The target is a DUF3343 domain-containing protein from Helicobacter.

Target sequence: MIKGYVLVFTTSSAFESEAILKDLGITIKLVPTPREFSSDCGISVYFEASKEEFDIIPNALNSAKIEYEIKKI

Starting nanobody (VHH), numbered sequentially along the chain: QVQLVESGGGSVQAGGSLRLSCAASGSTGSINLMGWFRQAPGKEREGVAALLTRSGDTYYADSVKGRFTVSLDNAKNTVYLQMNSLKPEDTALYYCAASPVRTTDLSDPEFYNYWGQGTQVTVSA

Structure prediction before any mutation:
């Protein structure tokens, strides 16, 4: 189980990322961005995913042309 | 779907040099991250060197800084690892890896989707 954050630069990207990952059936939650991570946006998408689910995330976000950075915990 | 094929491994005496190549084929336009990992017997796989294909930013493990250079030929979809001043401690199976992910954690193997078969590097004293 991979746990991490999709860090984004705008609130619209956070909501769009949430919608995309929710539609893929990935366990997610909008959360305040952890202070140890740099981001222009105070909101991030927390996720919990299997390796198989995680492998889908970058392609889905890239196809939607979302600017993001993924951090694993 | 991306396939990675490593080449260039072999045996060399300490102080010598080797150049590893990794040719990527398939849907290579989606790749944002390419790099090299290694695994010695009884040890965990560790990140050696990596680069972001769009910016050219690179990562090197502390143990190889100044001796190894990672580079990319976009026209050939091929990443290279130039290994100079080789030490017996560099002996390992070396893997090429790639991913569409955007991250600054270039050394974490869980971020890499595609892996080559590995090429053996053996450095004798």
């Amino acid at each position: 189980m991979i746990k991490g954050y999709v860090l984004v630069f705008t609130t619209s990207s956070a909501f769009e990322s949430e919608a995309i990952l929710k539609d893929l059936g990935i366990t997610i939650k909008l959360v305040p961005t952890p202070r140890e991570f740099s981001s222009d946006c105070g909101i991030s998408v927390y996720f919990e995913a299997s390796k198989e689910e995680f492998d889908i995330i970058p392609n889905a976000l890239n196809s939607a042309k979302i600017e993001y950075e993924i951090k694993k915990i | 779907q991306v396939q990675l094929v490593e080449s260039g491994g072999g045996s060399v005496q300490a102080g010598g040099s080797l150049r590893l190549s990794c040719a990527a084929s398939g849907s290579t336009g989606s790749i944002n991250l390419m790099g090299w990992f290694r695994q010695a017997p009884g040890k965990e796989r560790e990140g050696v060197a990596a680069l972001l294909t769009r910016s050219g930013d690179t990562y090197y493990a502390d143990s190889v800084k100044g001796r190894f250079t990672v580079s990319l030929d976009n026209a050939k979809n091929t990443v290279y690892l130039q290994m100079n001043s080789l030490k017996p401690e560099d002996t390992a199976l070396y893997y090429c890896a790639a991913s569409p992910v955007r991250t600054t954690d270039l050394s974490d193997p869980e971020f890499y989707n595609y892996w080559g078969q590995g090429t053996q590097v053996t450095v004798s004293a």

All structures and binding outcomes here are computed predictions, not measurements.

Suppose someone swaps L106G and E110D into the starting nanobody's CDR3. Would that be an upgrade for binding?

Result: Yes, a predicted upgrade, and this design becomes the current lead. The shorter D110 keeps the glutamate's salt bridge to target K72, its packing on I2 and its backbone hydrogen bond to K51. Position 106 makes no lasting contact either way. Binder D108 now packs against K72, while binder T104 stops packing on target E69. A shorter acid may seat the loop more snugly, but neither substitution can be credited alone.

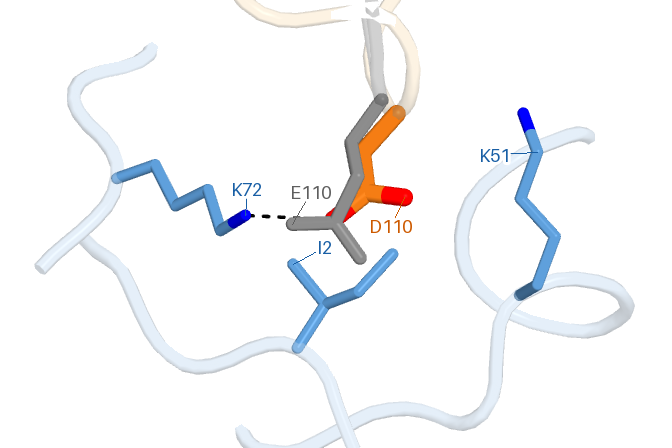
E110D beside target I2, K51 and K72, with the old side chain gray, the new one orange and target residues blue. These views use one predicted model apiece and draw its polar contacts as dashes; the description keeps to bonds found in a majority of the models.

How would you classify the effect of P100L and R102S, both in CDR3, on binding: increased, decreased or unchanged?

Result: Sharply decreased in the prediction, so the lead stands. In the lead, P100 rests on target P58 and its backbone hydrogen-bonds to N62. R102 forms a salt bridge with target E67, lies against Y68 and pairs backbone to backbone with I70. The variant cannot be placed reliably. Losing proline's rigidity or arginine's packing could each contribute.

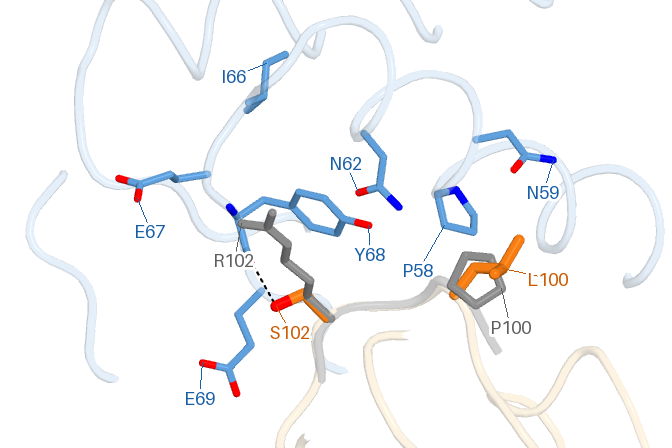
P100L and R102S with target P58, N62, E67 and Y68.

Is the CDR3 variant D108E, P109K, N113D a poorer binder than the current lead?

Result: Yes, it is predicted to be far poorer, with no dependable pose, and is dropped. In the lead, D108 pairs with target K72, P109 grazes K51 and N113 packs on D55. The substitutions lengthen the acid at 108, put a positive charge near K51 and set a negative one beside D55. Repulsion between like charges is a plausible cause, though the culprit is unresolved.

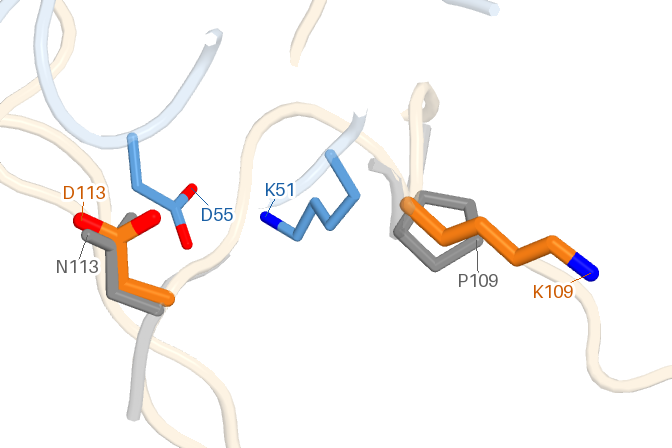
P109K and N113D near target K51 and D55.

Suppose N113T alone goes into CDR3. Would that be an upgrade?

Result: Yes, binding is predicted to improve, and N113T joins the lead. Asparagine only packs against D55 on the target's helix, whereas threonine packs and also hydrogen-bonds to it. Its hydroxyl seems well placed for the carboxylate. Elsewhere, the backbone of binder R102 gains a hydrogen bond to target Y68, T104 packs on E69 again, and D110 packs on K72.

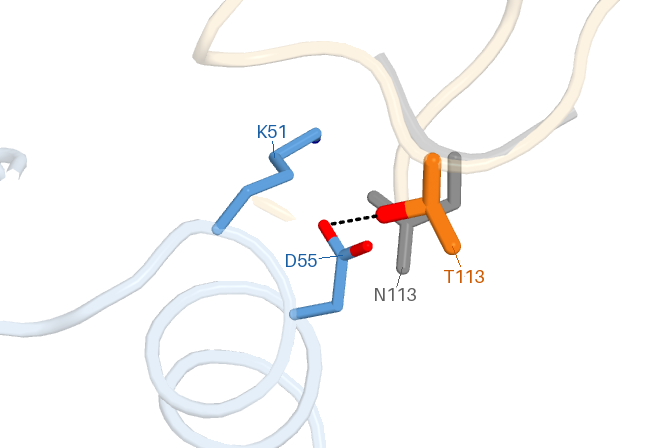
N113T with target K51 and D55.

Does T104V, in CDR3, leave binding increased, decreased or unchanged?

Result: Predicted binding is greatly decreased, and T104 stays. Threonine hydrogen-bonds to E69 and K71 on the target's strand, and its backbone also bonds to E69. Valine has almost the same shape, with a methyl in place of the hydroxyl. It still packs on E69 but makes none of those bonds, which suggests that the hydroxyl is what matters between these charged neighbors.

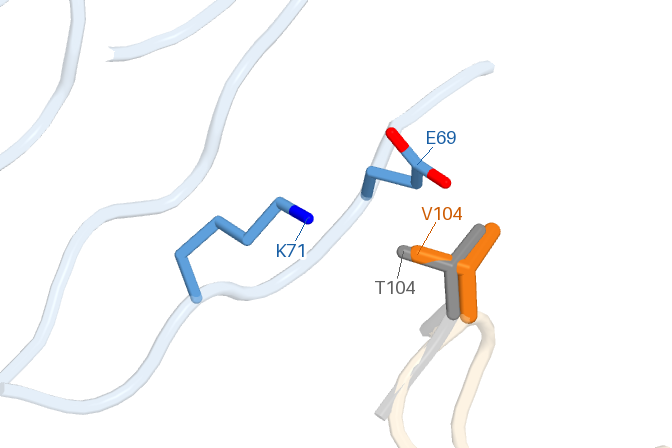
T104V next to target E69 and K71.

Is the variant with D110R and Y114W in CDR3 a poorer binder than the current lead?

Result: Yes, a much poorer one in the model, and it is set aside. Arginine replaces an aspartate that forms a salt bridge with target K72 and also contacts I2 and K51. No trustworthy pose emerges. Y114 has no stable contact to lose, so a positive charge between target lysines is the likelier cause, although the tryptophan is not tested separately.

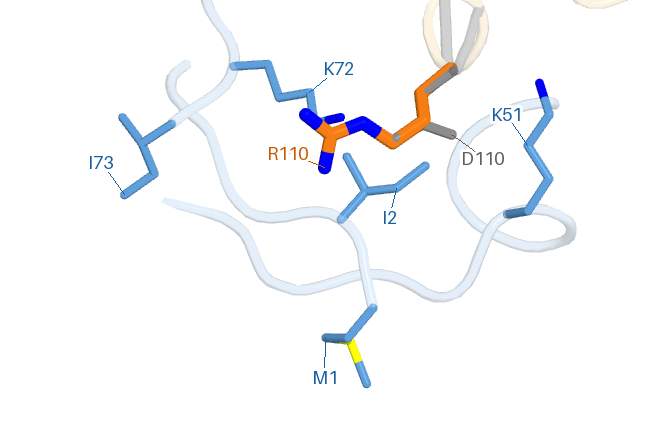
D110R overlaid on the lead's pose, near target I2, K51 and K72.

Suppose someone swaps in D108Y, in CDR3. Would binding benefit?

Result: No, it is a large predicted downgrade, and D108 is kept. The aspartate packs against target K72 and pairs with its charge. Tyrosine is neutral and much bulkier, and this substitution alone leaves the complex without a reliable pose. The position appears to need a compact acid, even with D110 still available to the same lysine.

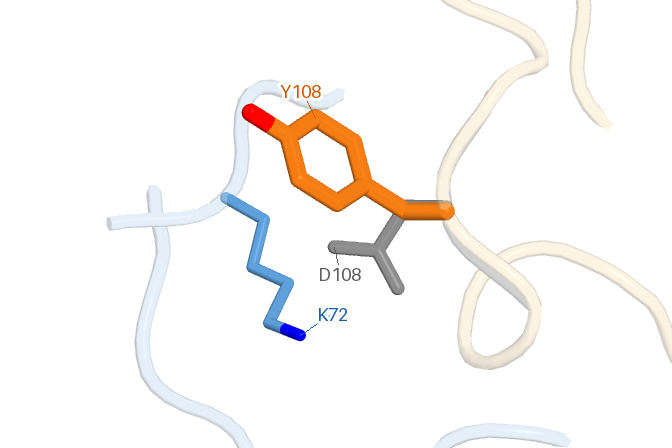
D108Y overlaid on the lead's pose, beside target K72.

How would you classify the effect of R102V, D108E and F111K, all in CDR3?

Result: Expected binding is strongly decreased, and the lead holds. In the lead, R102 engages target E67, Y68 and I70, D108 pairs with K72, and F111 nestles against F54, I70 and K72. The variant finds no convincing placement. Lysine at 111 brings a charge to a largely hydrophobic patch and may also repel K72, but the other substitutions could share the blame.

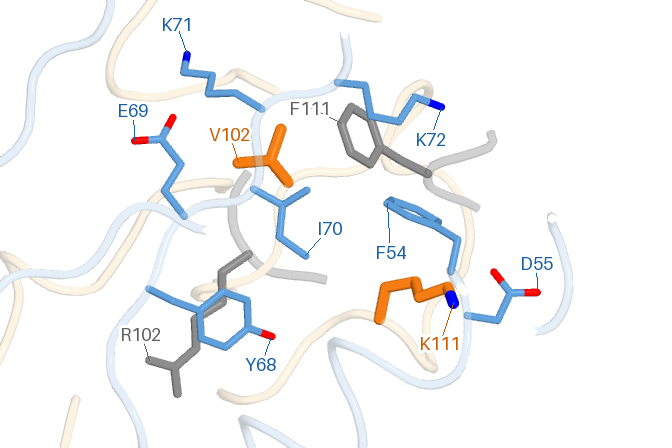
R102V and F111K with target F54, Y68, I70 and K72.

Is the variant with L52N in CDR2 and F111L in CDR3 a poorer binder than the current lead?

Result: No, it is predicted to be about equivalent, and the lead is unchanged. Position 52 makes no persistent contact with either side chain. Leucine at 111 keeps the packing on target F54 but gives up phenylalanine's reach to I70 and K72. Hydrophobic contact with F54 may therefore be this position's main job, and it seems not to require a ring.

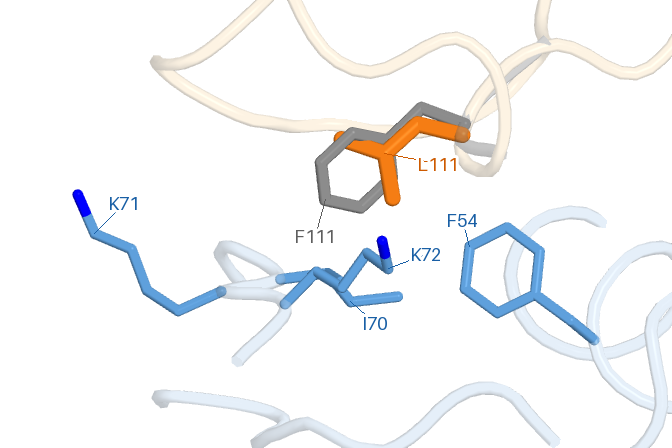
F111L with target F54, I70 and K72.

Suppose CDR3 takes V101L, T103V and F111Y together. Would that be an upgrade?

Result: No, the prediction is a steep downgrade, and none is kept. L101 adds target F54 to valine's contacts with P58 and I70. Y111 still packs on F54 and K72 and hydrogen-bonds to the K72 backbone, but leaves I70. V103 loses threonine's hydrogen bond to the I70 backbone and only brushes E69 and I70. Binder T104 also loses its bonds to E69, and P100 its packing on N59. The new contacts apparently cannot make up for a looser hold on the strand.

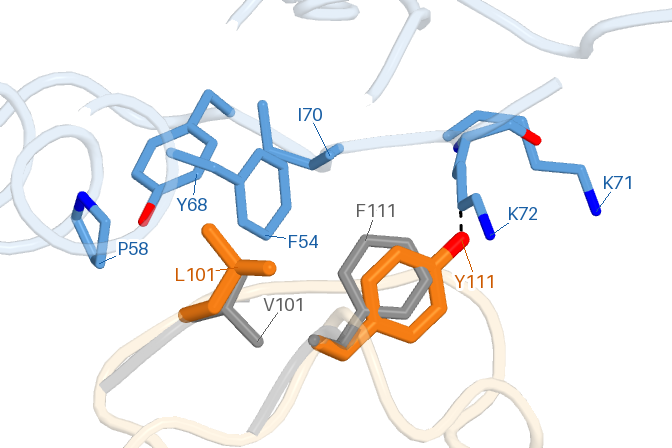
V101L and F111Y with target F54, P58, I70 and K72.

With D57E in CDR2 and G106L and F111L in CDR3, is binding increased, decreased or unchanged?

Result: Increased, as predicted, and the new lead carries all three, restoring the original leucine at 106. Positions 57 and 106 have no lasting target contact before or after, and L111 again packs only on F54. Binder D105 gains a salt bridge to target K71, while the T104 backbone loses its bond to E69. The bridge may help, but since F111L with L52N was about neutral, the gain cannot be assigned to L111.

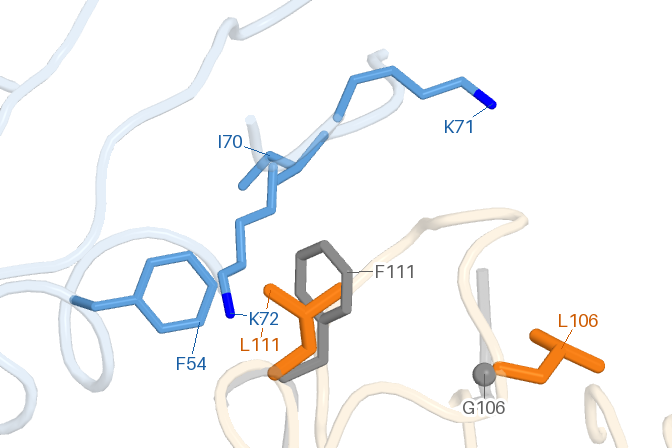
F111L and G106L, with target F54, I70, K71 and K72.

Is the CDR3 variant T103K, Y112P a poorer binder than the current lead?

Result: Yes, far poorer by prediction, with no settled pose, so it is discarded. In the lead, the T103 side chain hydrogen-bonds to the backbone of target I70, and the Y112 backbone bonds to K51. A long lysine is unlikely to reproduce threonine's short-range bond, and proline may reshape the backbone at 112. Either could unseat the loop.

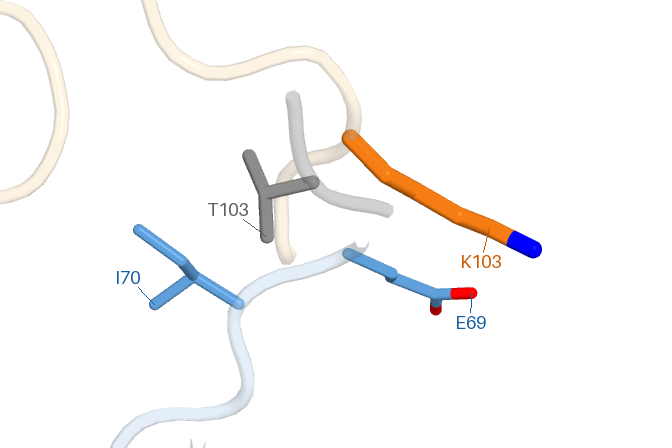
T103K near target E69 and I70.

Suppose someone swaps in L111R, in CDR3. Would that be an upgrade?

Result: No, it is a major predicted downgrade, and leucine remains. L111 packs on target F54, but with arginine there the nanobody has no reliable placement. This lone substitution supports the idea that the site favors a hydrophobic side chain and tolerates a positive charge poorly, perhaps because target K72 is so close.

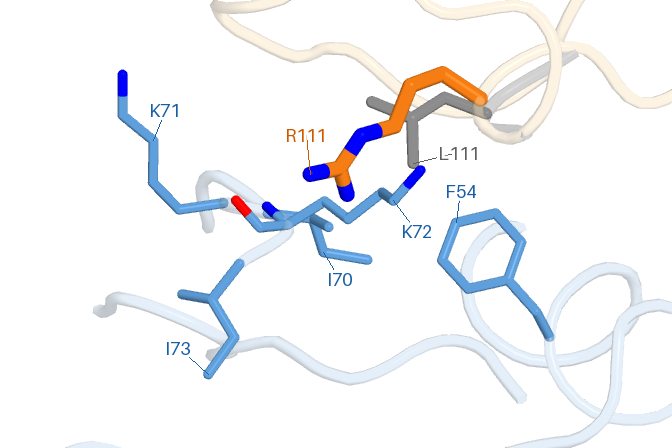
L111R overlaid on the lead's pose, near target F54, I70 and K72.

How would you classify the effect of the CDR3 substitutions T104A, D110N and L111H?

Result: Modelled binding is heavily decreased, and the lead stays. Alanine lacks the hydroxyl that bonds to target E69 and K71, asparagine lacks the charge that pairs with K72, and histidine is a more polar partner for F54 than leucine. No credible pose is found, and the share of each substitution is unknown.

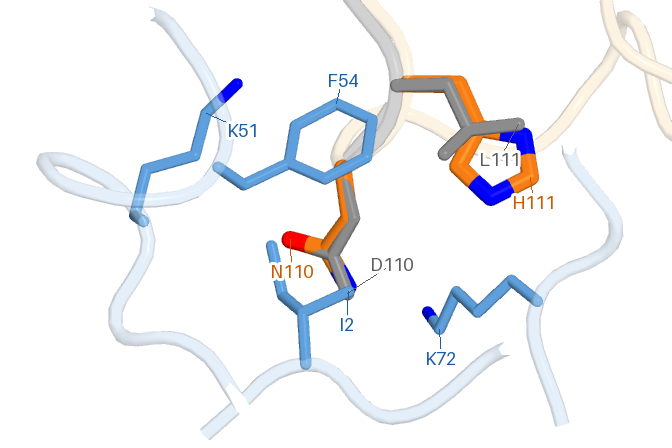
D110N and L111H overlaid on the lead's pose, with target I2, K51, F54 and K72.

Is the P109Q variant, altered in CDR3, a poorer binder than the current lead?

Result: No, it is expected to bind about equally, and is not adopted. Proline only grazes target K51, and glutamine makes no consistent contact. Although it sits between the acids that hold K72, position 109 seems to contribute little directly.

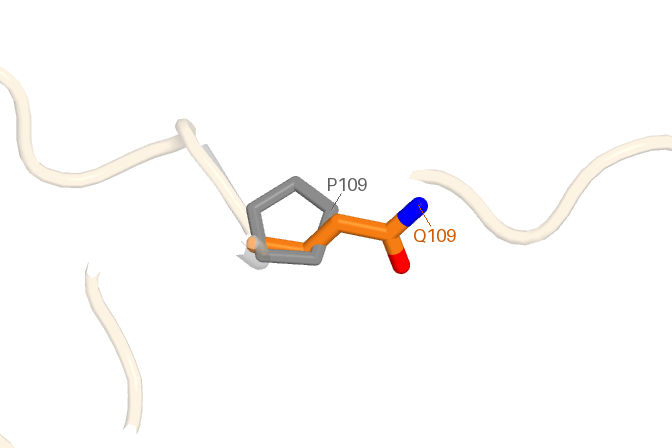
P109Q, with no target residue close enough to be drawn.

Suppose S30T goes into CDR1. Would that be an upgrade?

Result: No, more of a wash in the prediction, so serine stays. S30 brushes target N62, and threonine instead brushes N59 on the same helix. At this fringe of the interface, an added methyl apparently has little to pack against.

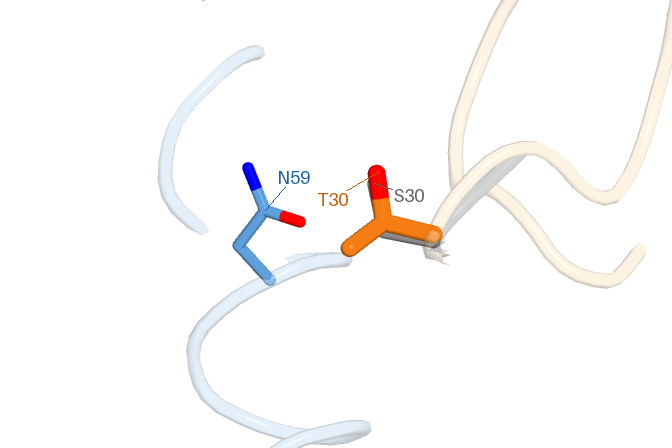
S30T near target N59.

Do N32D in CDR1 and T103G in CDR3 leave binding increased, decreased or unchanged?

Result: Markedly decreased in the model, and both are dropped. Position 32 skims target N62 before and after. Glycine at 103 loses the hydrogen bond to the I70 backbone and hardly reaches E69 or I70. Binder R102 also loses its backbone bond to Y68, T104 its bond to E69, and D105 its bridge to K71. This suggests that T103 steadies the whole stretch, though N32D may contribute too.

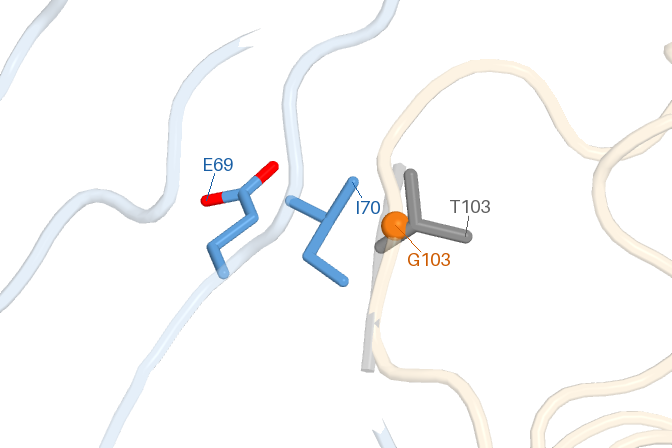
T103G beside target E69 and I70.

Is the CDR3 variant R102E, L111A a poorer binder than the current lead?

Result: Yes, it is predicted to be much poorer, lacks a dependable pose and is not kept. In this lead, R102 packs on target Y68 and its backbone bonds to Y68 and I70. Glutamate brings a negative charge near target E67, while alanine is probably too short to replace leucine against F54. The two effects cannot be separated.

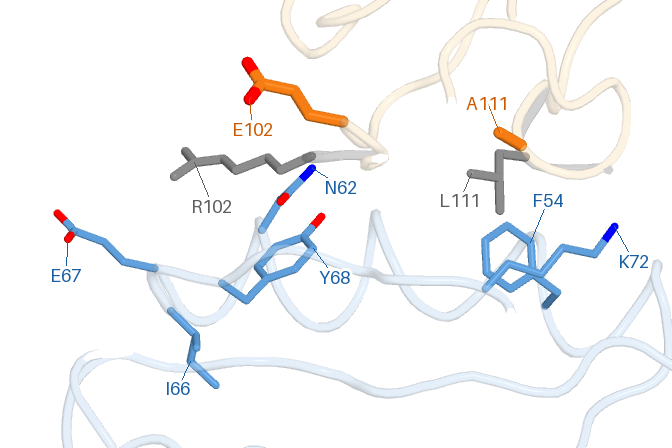
R102E and L111A overlaid on the lead's pose, with target F54, E67 and Y68.

Suppose someone swaps in N32E in CDR1, with R102V and T103S in CDR3. Would that be an upgrade?

Result: No, a predicted downgrade, though not a drastic one, and the lead stands. V102 keeps the packing on target Y68 and the backbone bonds to Y68 and I70. S103 keeps the bond to the I70 backbone, as its hydroxyl would allow. E32 loses only a faint touch on N62. With so much preserved, the contacts do not explain the decline.

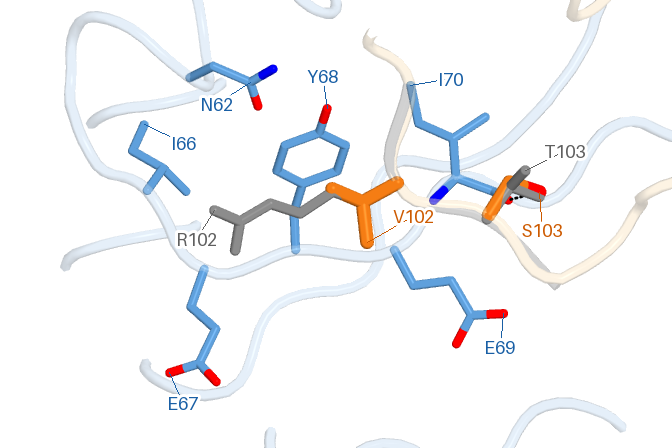
R102V and T103S along target E67, Y68, E69 and I70.

The best design overall is the lead from round 11, which differs from the start by D57E, E110D, F111L and N113T. It is predicted to bind far better than the starting nanobody, and its modelled interface is confident.

Final sequence: QVQLVESGGGSVQAGGSLRLSCAASGSTGSINLMGWFRQAPGKEREGVAALLTRSGETYYADSVKGRFTVSLDNAKNTVYLQMNSLKPEDTALYYCAASPVRTTDLSDPDLYTYWGQGTQVTVSA

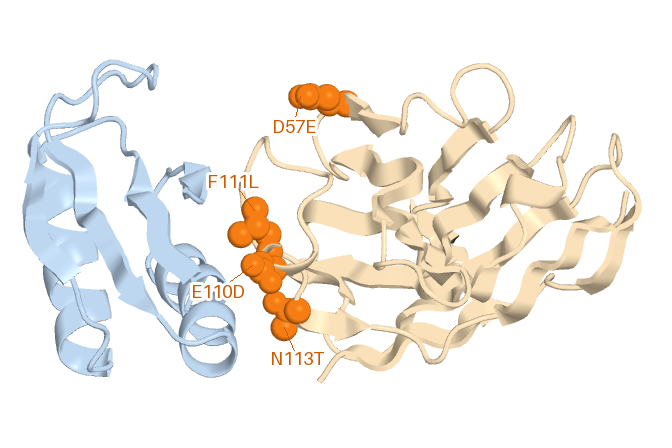
The whole final complex, with the target pale blue, the binder pale orange and the side chains that differ from the start as orange spheres.

What does this target want from a binder?

The predictions favor a CDR3 that runs along target Y68 to K72 and also covers the neighboring helix. Binder P100 and V101 supply compact, nonpolar packing around target P58. R102 lies on Y68 and pairs its backbone with Y68 and I70, contacts that valine can also make. Positions 103 and 104 favor small hydroxyl side chains, with threonine at both in the best design, bonding to the I70 backbone and to E69 and K71.

Further along, the predictions favor aspartates at 105, 108 and 110 to meet target K71 and K72, leucine or phenylalanine at 111 against F54, a backbone at 112 that can bond to K51, and threonine at 113 for D55. Positions 30 and 109 tolerate the mild substitutions tried.

They disfavor removing the hydroxyl at 104, putting tyrosine at 108 or placing a positive charge at 111. On less direct evidence from combined substitutions, they also argue against losing the hydroxyl at 103 or the charge at 110, introducing proline at 112, and setting acids beside target D55 or E67.